Designing a helical minibinder against an Alcaligenaceae endoribonuclease

The most distinctive residue at this site is a loop proline, whose ring offers a small nonpolar surface and whose backbone can accept a hydrogen bond. It belongs to an endoribonuclease from Alcaligenaceae, and the site runs from there past a histidine-bearing loop and across two helices rich in charged residues.

Target sequence: MSAPLTVTLPGAVHSLPFSPALVWGGLVFVSGQVGKHPVSDAFAEDIDAQTRQTLSNIKALLEAAGTSLDKALRMTIYMTDMQNEFAAMNAVFKEFFHGALPARSTVGISHLAKPGLKIEIDLVAYKD

Starting binder sequence: QPLDLSTEELIVILWDLYFENDARGARAAAAAEESDDEDARDEYRRNEALSSFILQIIIRLASQ

The binder lays two helices against this surface. Every structure and binding outcome here is a computer prediction, with nothing measured. Substitutions are always in the binder, and each variant is built on and compared with the best design so far.

With glutamate 33 to tyrosine, serine 52 to asparagine and leucine 55 to glutamine, predicted association seems to hold. Tyr33 still rests on target His98. Asn52 loses the serine's hydrogen bond to target Glu63, while Gln55 trades packing there for a hydrogen bond to the target's Ala60 backbone. These changes may cancel, and the starting design stays.

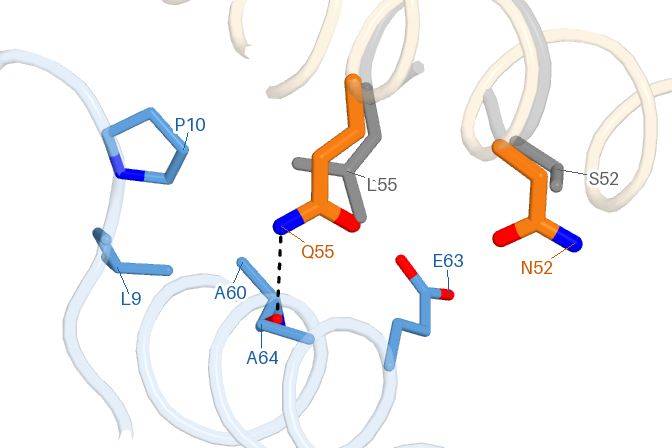
Leucine 55 to glutamine and serine 52 to asparagine near target Ala60 and Glu63, with old side chains gray, new ones orange and target residues blue. Throughout, dashed lines are the polar contacts of just the one model drawn; only those that persist from model to model count as bonds in the text.

For tryptophan 15 to phenylalanine, arginine 27 to tyrosine and leucine 55 to isoleucine, predicted affinity is badly compromised. No reliable bound structure emerges. Trp15 had touched target Leu9, Pro10, His37, Pro38 and Ala60 and hydrogen-bonded to the Pro10 backbone. Phenylalanine cannot donate that bond, which makes it a suspect, though not the only one.

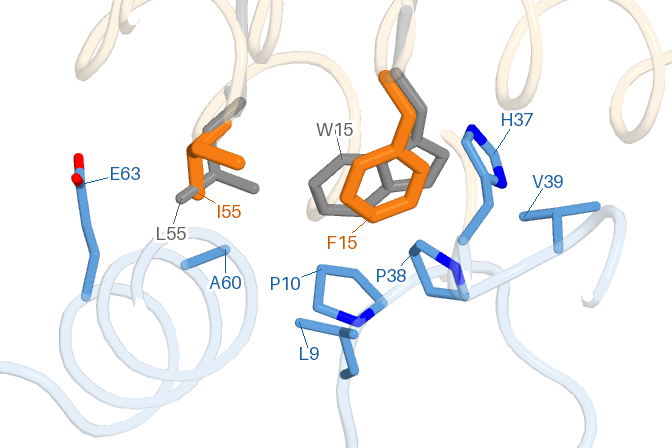
Tryptophan 15 to phenylalanine and leucine 55 to isoleucine, with target Pro10, His37, Pro38 and Glu63.

With aspartate 16 to isoleucine, alanine 26 to glutamate, arginine 27 to lysine and leucine 55 to aspartate, binding is expected to be greatly reduced. Again the placement is uncertain. Isoleucine cannot keep Asp16's hydrogen bond to target His37, and the new acids replace residues that sat against target Glu95 and Glu63, so repulsion is plausible. The starting design remains the best so far.

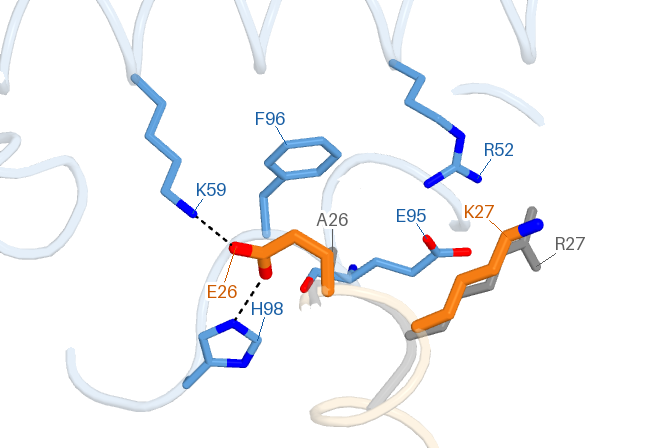
Alanine 26 to glutamate and arginine 27 to lysine, with target Arg52, Glu95 and Phe96.

Under arginine 27 to lysine, alanine 30 to leucine and glutamate 33 to histidine, the modelled interaction is strongly favoured. Leu30 reaches target Lys94 and Glu95, covering surface that alanine hardly met, and His33 adds a hydrogen bond to the target's His98 backbone. Lys27 keeps a positive charge near target Arg52, so the gain more likely comes from the other two. All three are carried forward.

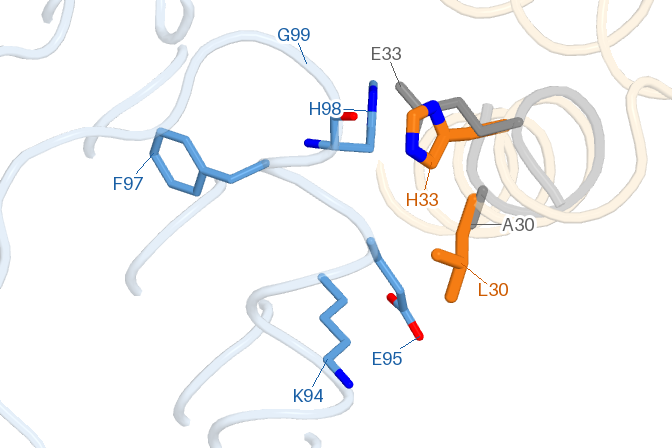
Alanine 30 to leucine and glutamate 33 to histidine, with target Lys94, Glu95 and His98.

After phenylalanine 19 to glutamine, leucine 30 to alanine and leucine 55 to valine, the binder is predicted to bind much more loosely. Phe19 had lain against target His37, Pro38, Gln53 and Ser56, whereas glutamine offers just a hydrogen bond to Gln53. Ala30 also gives up packing, while Val55 stays in contact. The variant is dropped.

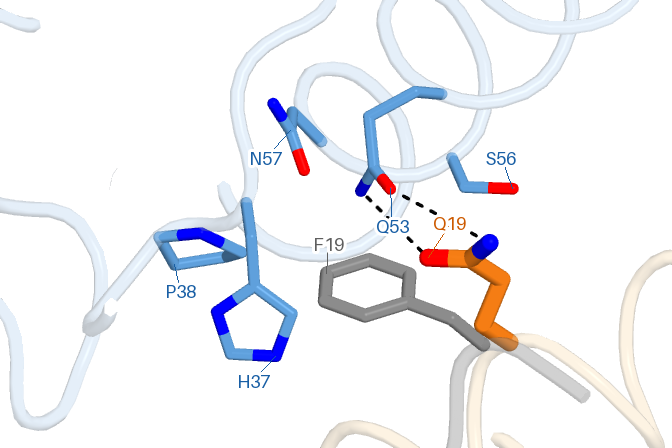
Phenylalanine 19 to glutamine, with target His37, Pro38, Gln53 and Ser56.

With isoleucine 11 to leucine, phenylalanine 19 to asparagine and lysine 27 to leucine, predicted association deteriorates sharply. Position 11 remains marginal, and Leu27 replaces a like-charge pairing with packing on target Glu95. Asn19, like glutamine, bonds only to target Gln53. Since Leu30 is intact this time, the missing ring looks like the shared problem, and Phe19 stays.

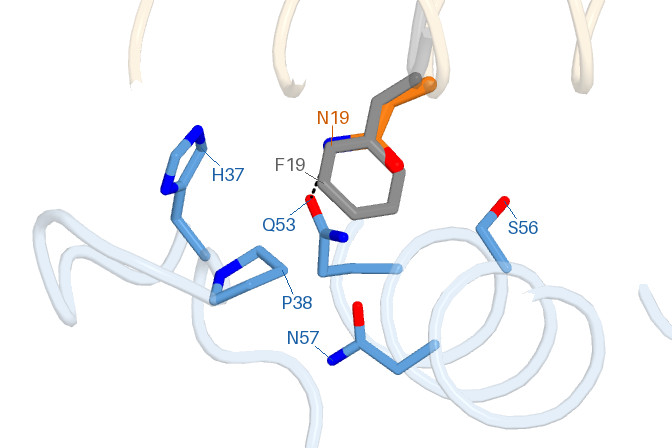
Phenylalanine 19 to asparagine, with target His37, Pro38, Gln53 and Ser56.

For tyrosine 18 to lysine, arginine 24 to lysine and aspartate 36 to glycine, predicted affinity is improved. Lys18 only grazes target Ala60, where tyrosine had packed, and the other two make no lasting contact. Elsewhere, the binder's Val12 backbone gains a hydrogen bond to target His37, though Phe19 loses touch with that histidine. The substituted residues' own contacts do not explain the gain. This becomes the best design so far.

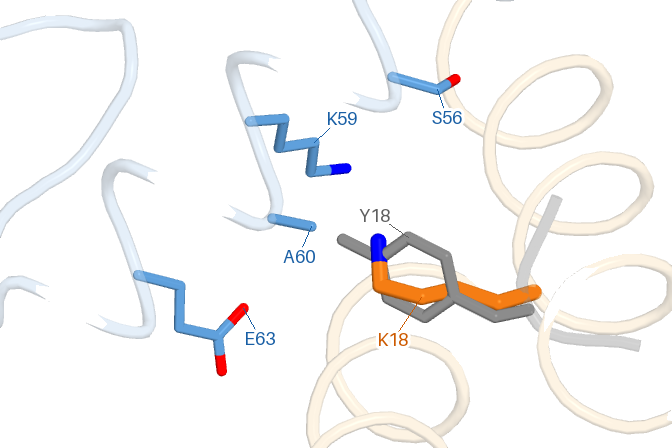
Tyrosine 18 to lysine, with target Ser56, Lys59, Ala60 and Glu63.

With tryptophan 15 to tyrosine, phenylalanine 19 to tyrosine and alanine 23 to serine, binding is predicted to be enhanced. Tyr15 leaves target Leu9 and Ala60 but covers His37, Pro38 and Val39 and keeps the hydrogen bond to the Pro10 backbone. Tyr19 adds target Arg52 to its Gln53 contact, while Ser23 makes little contact. Rings with polar tips plausibly suit this partly polar surface. All three are kept.

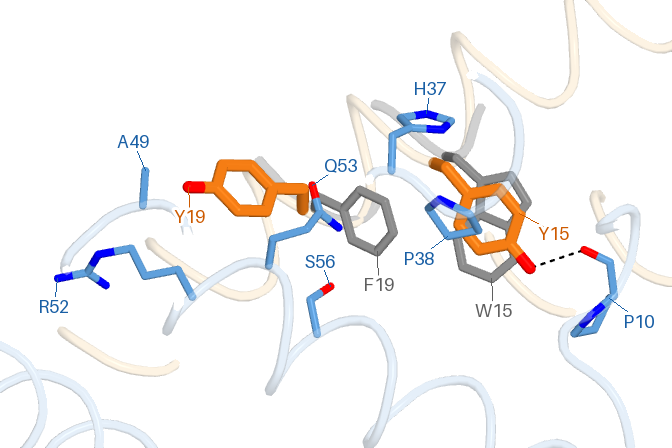
Tryptophan 15 to tyrosine and phenylalanine 19 to tyrosine, with target Pro10, His37, Pro38, Arg52 and Gln53.

Under lysine 18 to threonine, leucine 30 to alanine and histidine 33 to glutamate, the modelled interaction is essentially unaffected. Thr18 lets go of target Ala60, Ala30 still meets Glu95, and Glu33 touches His98 without the backbone hydrogen bond. Leu30 and His33 thus seem dispensable in this setting, although they arrived with a large gain. The best design so far is unchanged.

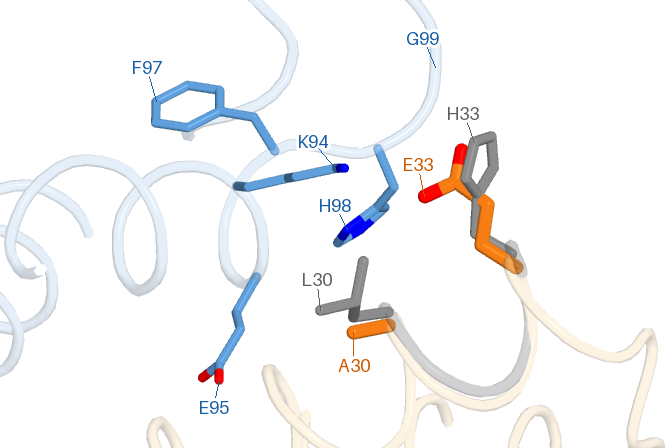
Histidine 33 to glutamate and leucine 30 to alanine, with target Lys94, Glu95 and His98.

After glutamate 8 to arginine, tyrosine 19 to phenylalanine, serine 23 to aspartate and leucine 30 to alanine, the binder is expected to bind more loosely. Arg8 keeps touching target Val39, Phe19 shifts from Arg52 toward His37 and Pro38, and Ala30 recedes from Glu95. Asp23 gains a salt bridge to target Arg52 but sits near the like-charged Glu95. Hydrogen bonds from binder Val12 and Asp22 to target His37 and Ser56 vanish, which may outweigh the bridge. The variant is set aside.

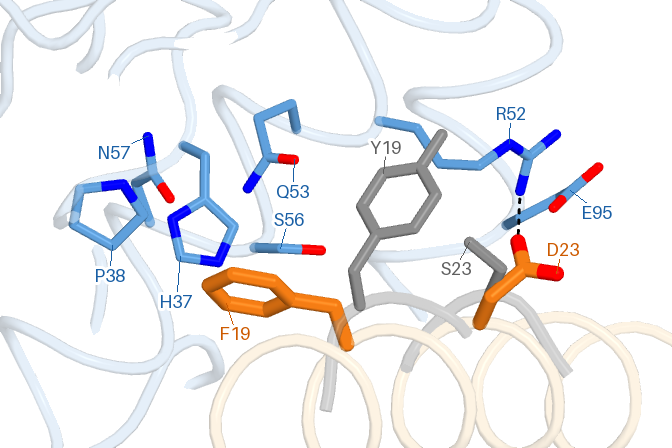
Tyrosine 19 to phenylalanine and serine 23 to aspartate, with target Arg52, Gln53, Ser56 and Glu95.

With glutamate 8 to glutamine, isoleucine 11 to methionine and aspartate 22 to glutamate, predicted association deteriorates. Met11 picks up target Val39 as Gln8 withdraws. Glu22 preserves the hydrogen bond to target Ser56 and the salt bridge to Lys59, but no longer packs against Ser56. The longer acid may fit less snugly, though the contacts leave the cause unclear. None is retained.

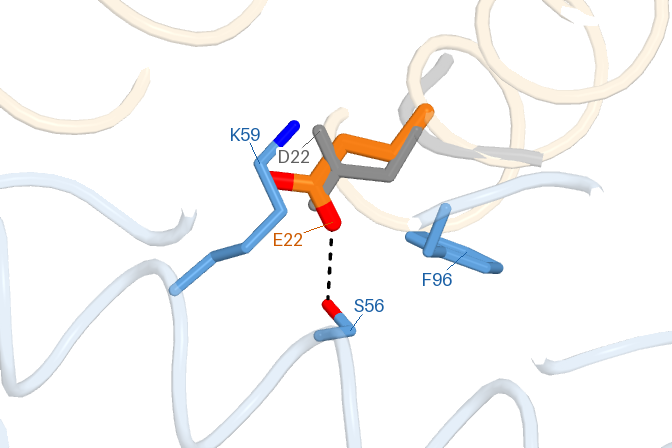
Aspartate 22 to glutamate, with target Ser56, Lys59 and Phe96.

For tyrosine 15 to isoleucine, aspartate 22 to phenylalanine, serine 51 to tryptophan and isoleucine 59 to phenylalanine, predicted affinity is severely compromised. The complex has no trustworthy arrangement. Ile15 and Phe22 cannot make their predecessors' polar bonds to target Pro10, Ser56 and Lys59, and three new rings may crowd the interface. The variant is discarded.

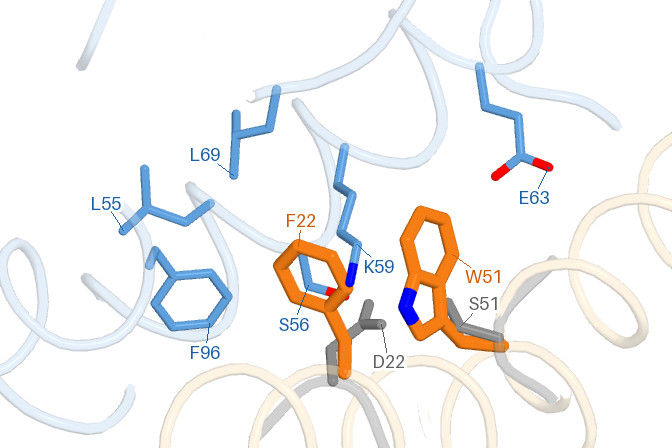
Aspartate 22 to phenylalanine and serine 51 to tryptophan, laid onto the earlier design's pose, with target Ser56, Lys59 and Glu63.

With valine 12 to alanine, asparagine 21 to alanine, alanine 29 to glycine and alanine 31 to lysine, binding is predicted to be enhanced. Ala12 sheds some packing but keeps target Val39 and the backbone hydrogen bond to His37. Gly29 recedes from target His98, and positions 21 and 31 make no regular contact. Binder Ser23 now hydrogen-bonds to target Arg52, and Leu30 regains Lys94, so smaller side chains may let the helix settle. All four are carried forward.

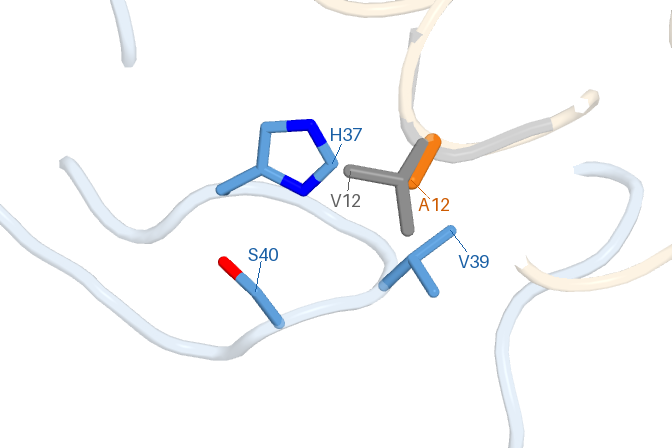
Valine 12 to alanine, with target His37, Val39 and Ser40.

Under tyrosine 19 to lysine, alanine 26 to isoleucine and isoleucine 59 to valine, the modelled interaction is strongly disfavoured. Lys19 hydrogen-bonds to target Gln53 and touches Ser56, but loses the ring's packing on Arg52. Ile26 and Val59 keep their partners, yet binder Asp22 loses target Ser56. Both the missing ring and extra bulk at 26 could contribute, and nothing is kept.

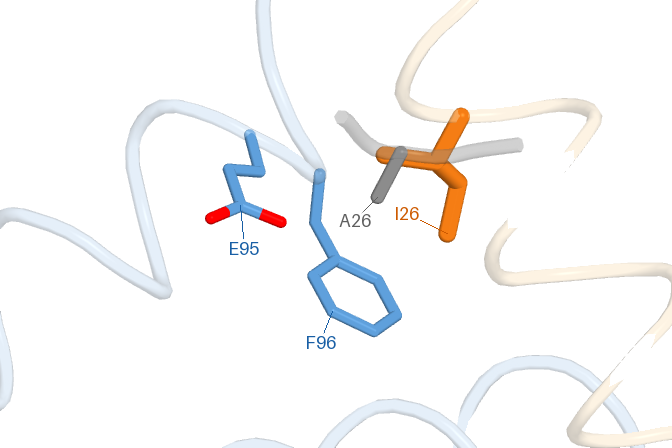
Alanine 26 to isoleucine, with target Glu95 and Phe96.

After glutamate 8 to aspartate, alanine 26 to valine and isoleucine 59 to leucine, the binder is expected to bind more loosely. Asp8 scarcely reaches target Val39, while Leu59 adds Ala64 to its Pro10 contact. Val26 still meets target Glu95 and Phe96, but binder Asp22 again loses Ser56. This repetition suggests that a branched residue at 26 props the helix away, so alanine stays.

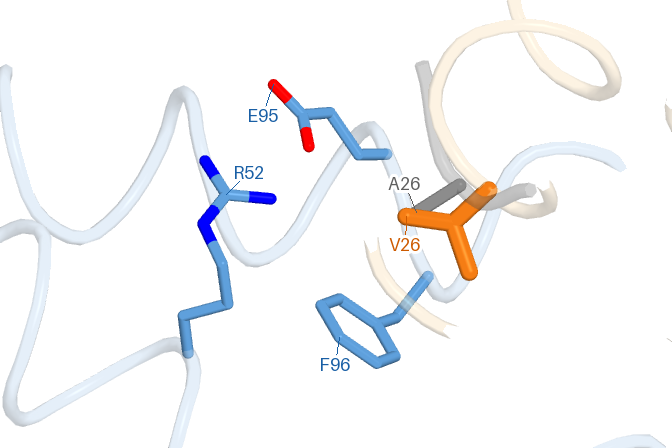
Alanine 26 to valine, with target Arg52, Glu95 and Phe96.

With glutamine 1 to glycine, glutamate 8 to lysine and serine 23 to threonine, predicted association holds. Position 1 is off the interface, and Lys8 touches target Val39 despite the reversed charge. Thr23 swaps a hydrogen bond to target Arg52 for packing, and binder Lys27 gains a salt bridge to target Glu95, perhaps compensating. The best design so far stands.

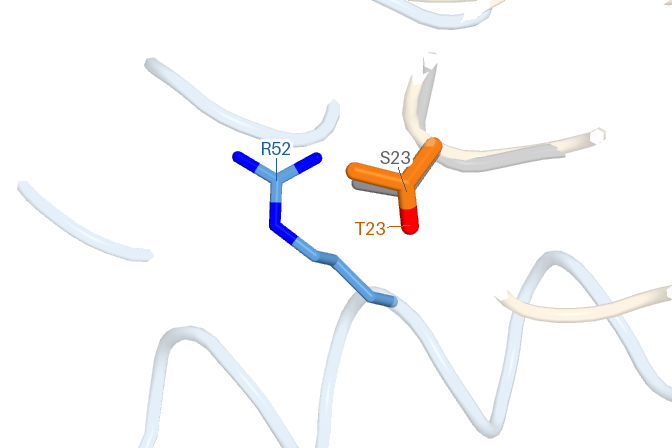
Serine 23 to threonine, with target Arg52.

For glutamate 38 to alanine, tyrosine 44 to serine and glutamate 48 to aspartate, predicted affinity is about unaltered. Position 38 has no target partner, and Asp48 maintains the salt bridge to target Lys59. Ser44 abandons target His98, suggesting that this contact matters little. These are not adopted.

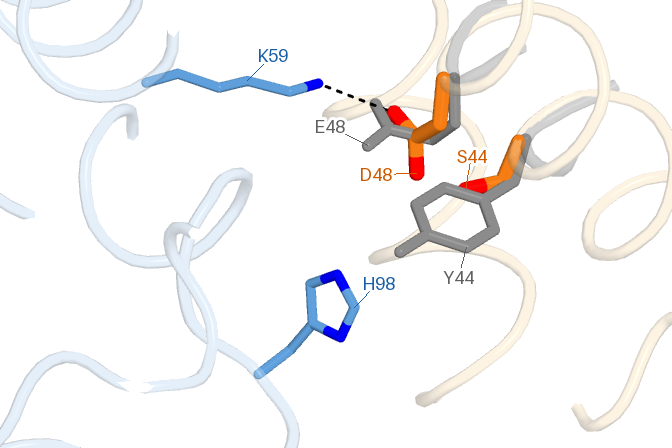
Glutamate 48 to aspartate and tyrosine 44 to serine, with target Lys59 and His98.

With tyrosine 15 to valine, leucine 30 to methionine and leucine 55 to tyrosine, binding is predicted to be greatly reduced. Met30 adds contact with target His98, and Tyr55 hydrogen-bonds to the target's Ala64 backbone. Val15, however, loses target Val39 and the hydrogen bond to Pro10, the likeliest cause given the other changes at 15. The variant is dropped.

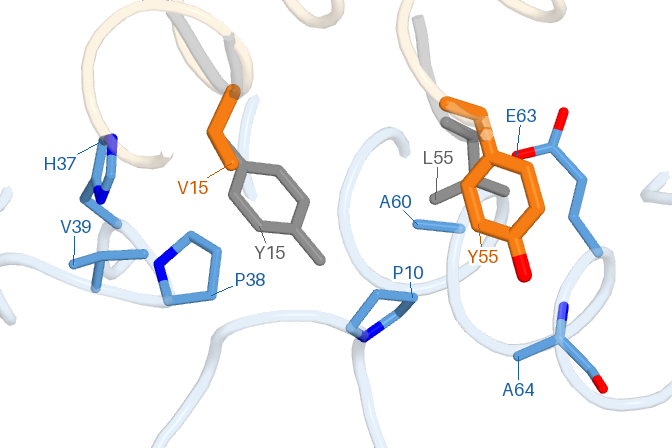
Tyrosine 15 to valine and leucine 55 to tyrosine, with target Pro10, His37, Pro38 and Ala64.

The best design overall is the one that introduced Ala12, Ala21, Gly29 and Lys31. Its modelled interface is confident, and it is predicted to bind far better than the start.

Final binder sequence: QPLDLSTEELIAILYDLKYEADSKGAKAGLKAHESGDEDARDEYRRNEALSSFILQIIIRLASQ

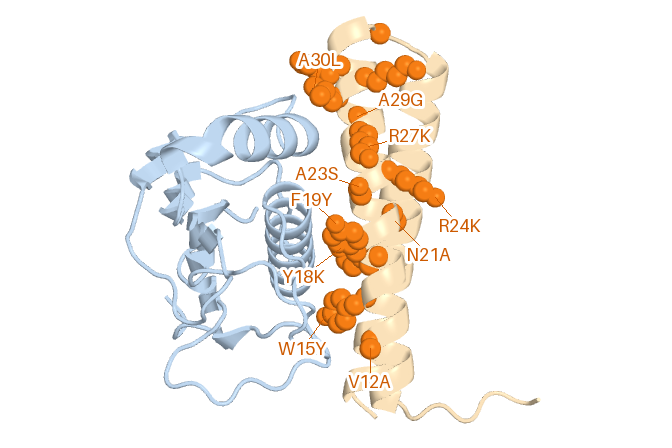
The whole final complex, with the target pale blue, the binder pale orange and side chains that differ from the start as orange spheres.

Because substitutions came in groups, preferences at single positions are inferences. The predictions favour a ring with a hydrogen-bond donor at binder position 15, bridging the target's Pro10 backbone and His37 loop, and another ring at 19, against target Arg52 and Gln53. Tyrosine serves at both. They favour aspartate at 22 for target Ser56 and Lys59, an acid of either length at 48 for Lys59, and small residues at 12, 23 and 26. The better designs also keep binder Asp16 bonded to target His37, and aliphatic residues at 55, 58 and 59 around target Pro10. Binder positions 8, 30, 33 and 44 look more forgiving. The predictions argue against losing either ring or the donor at 15, enlarging position 26, and placing acids against target Glu63 or Glu95.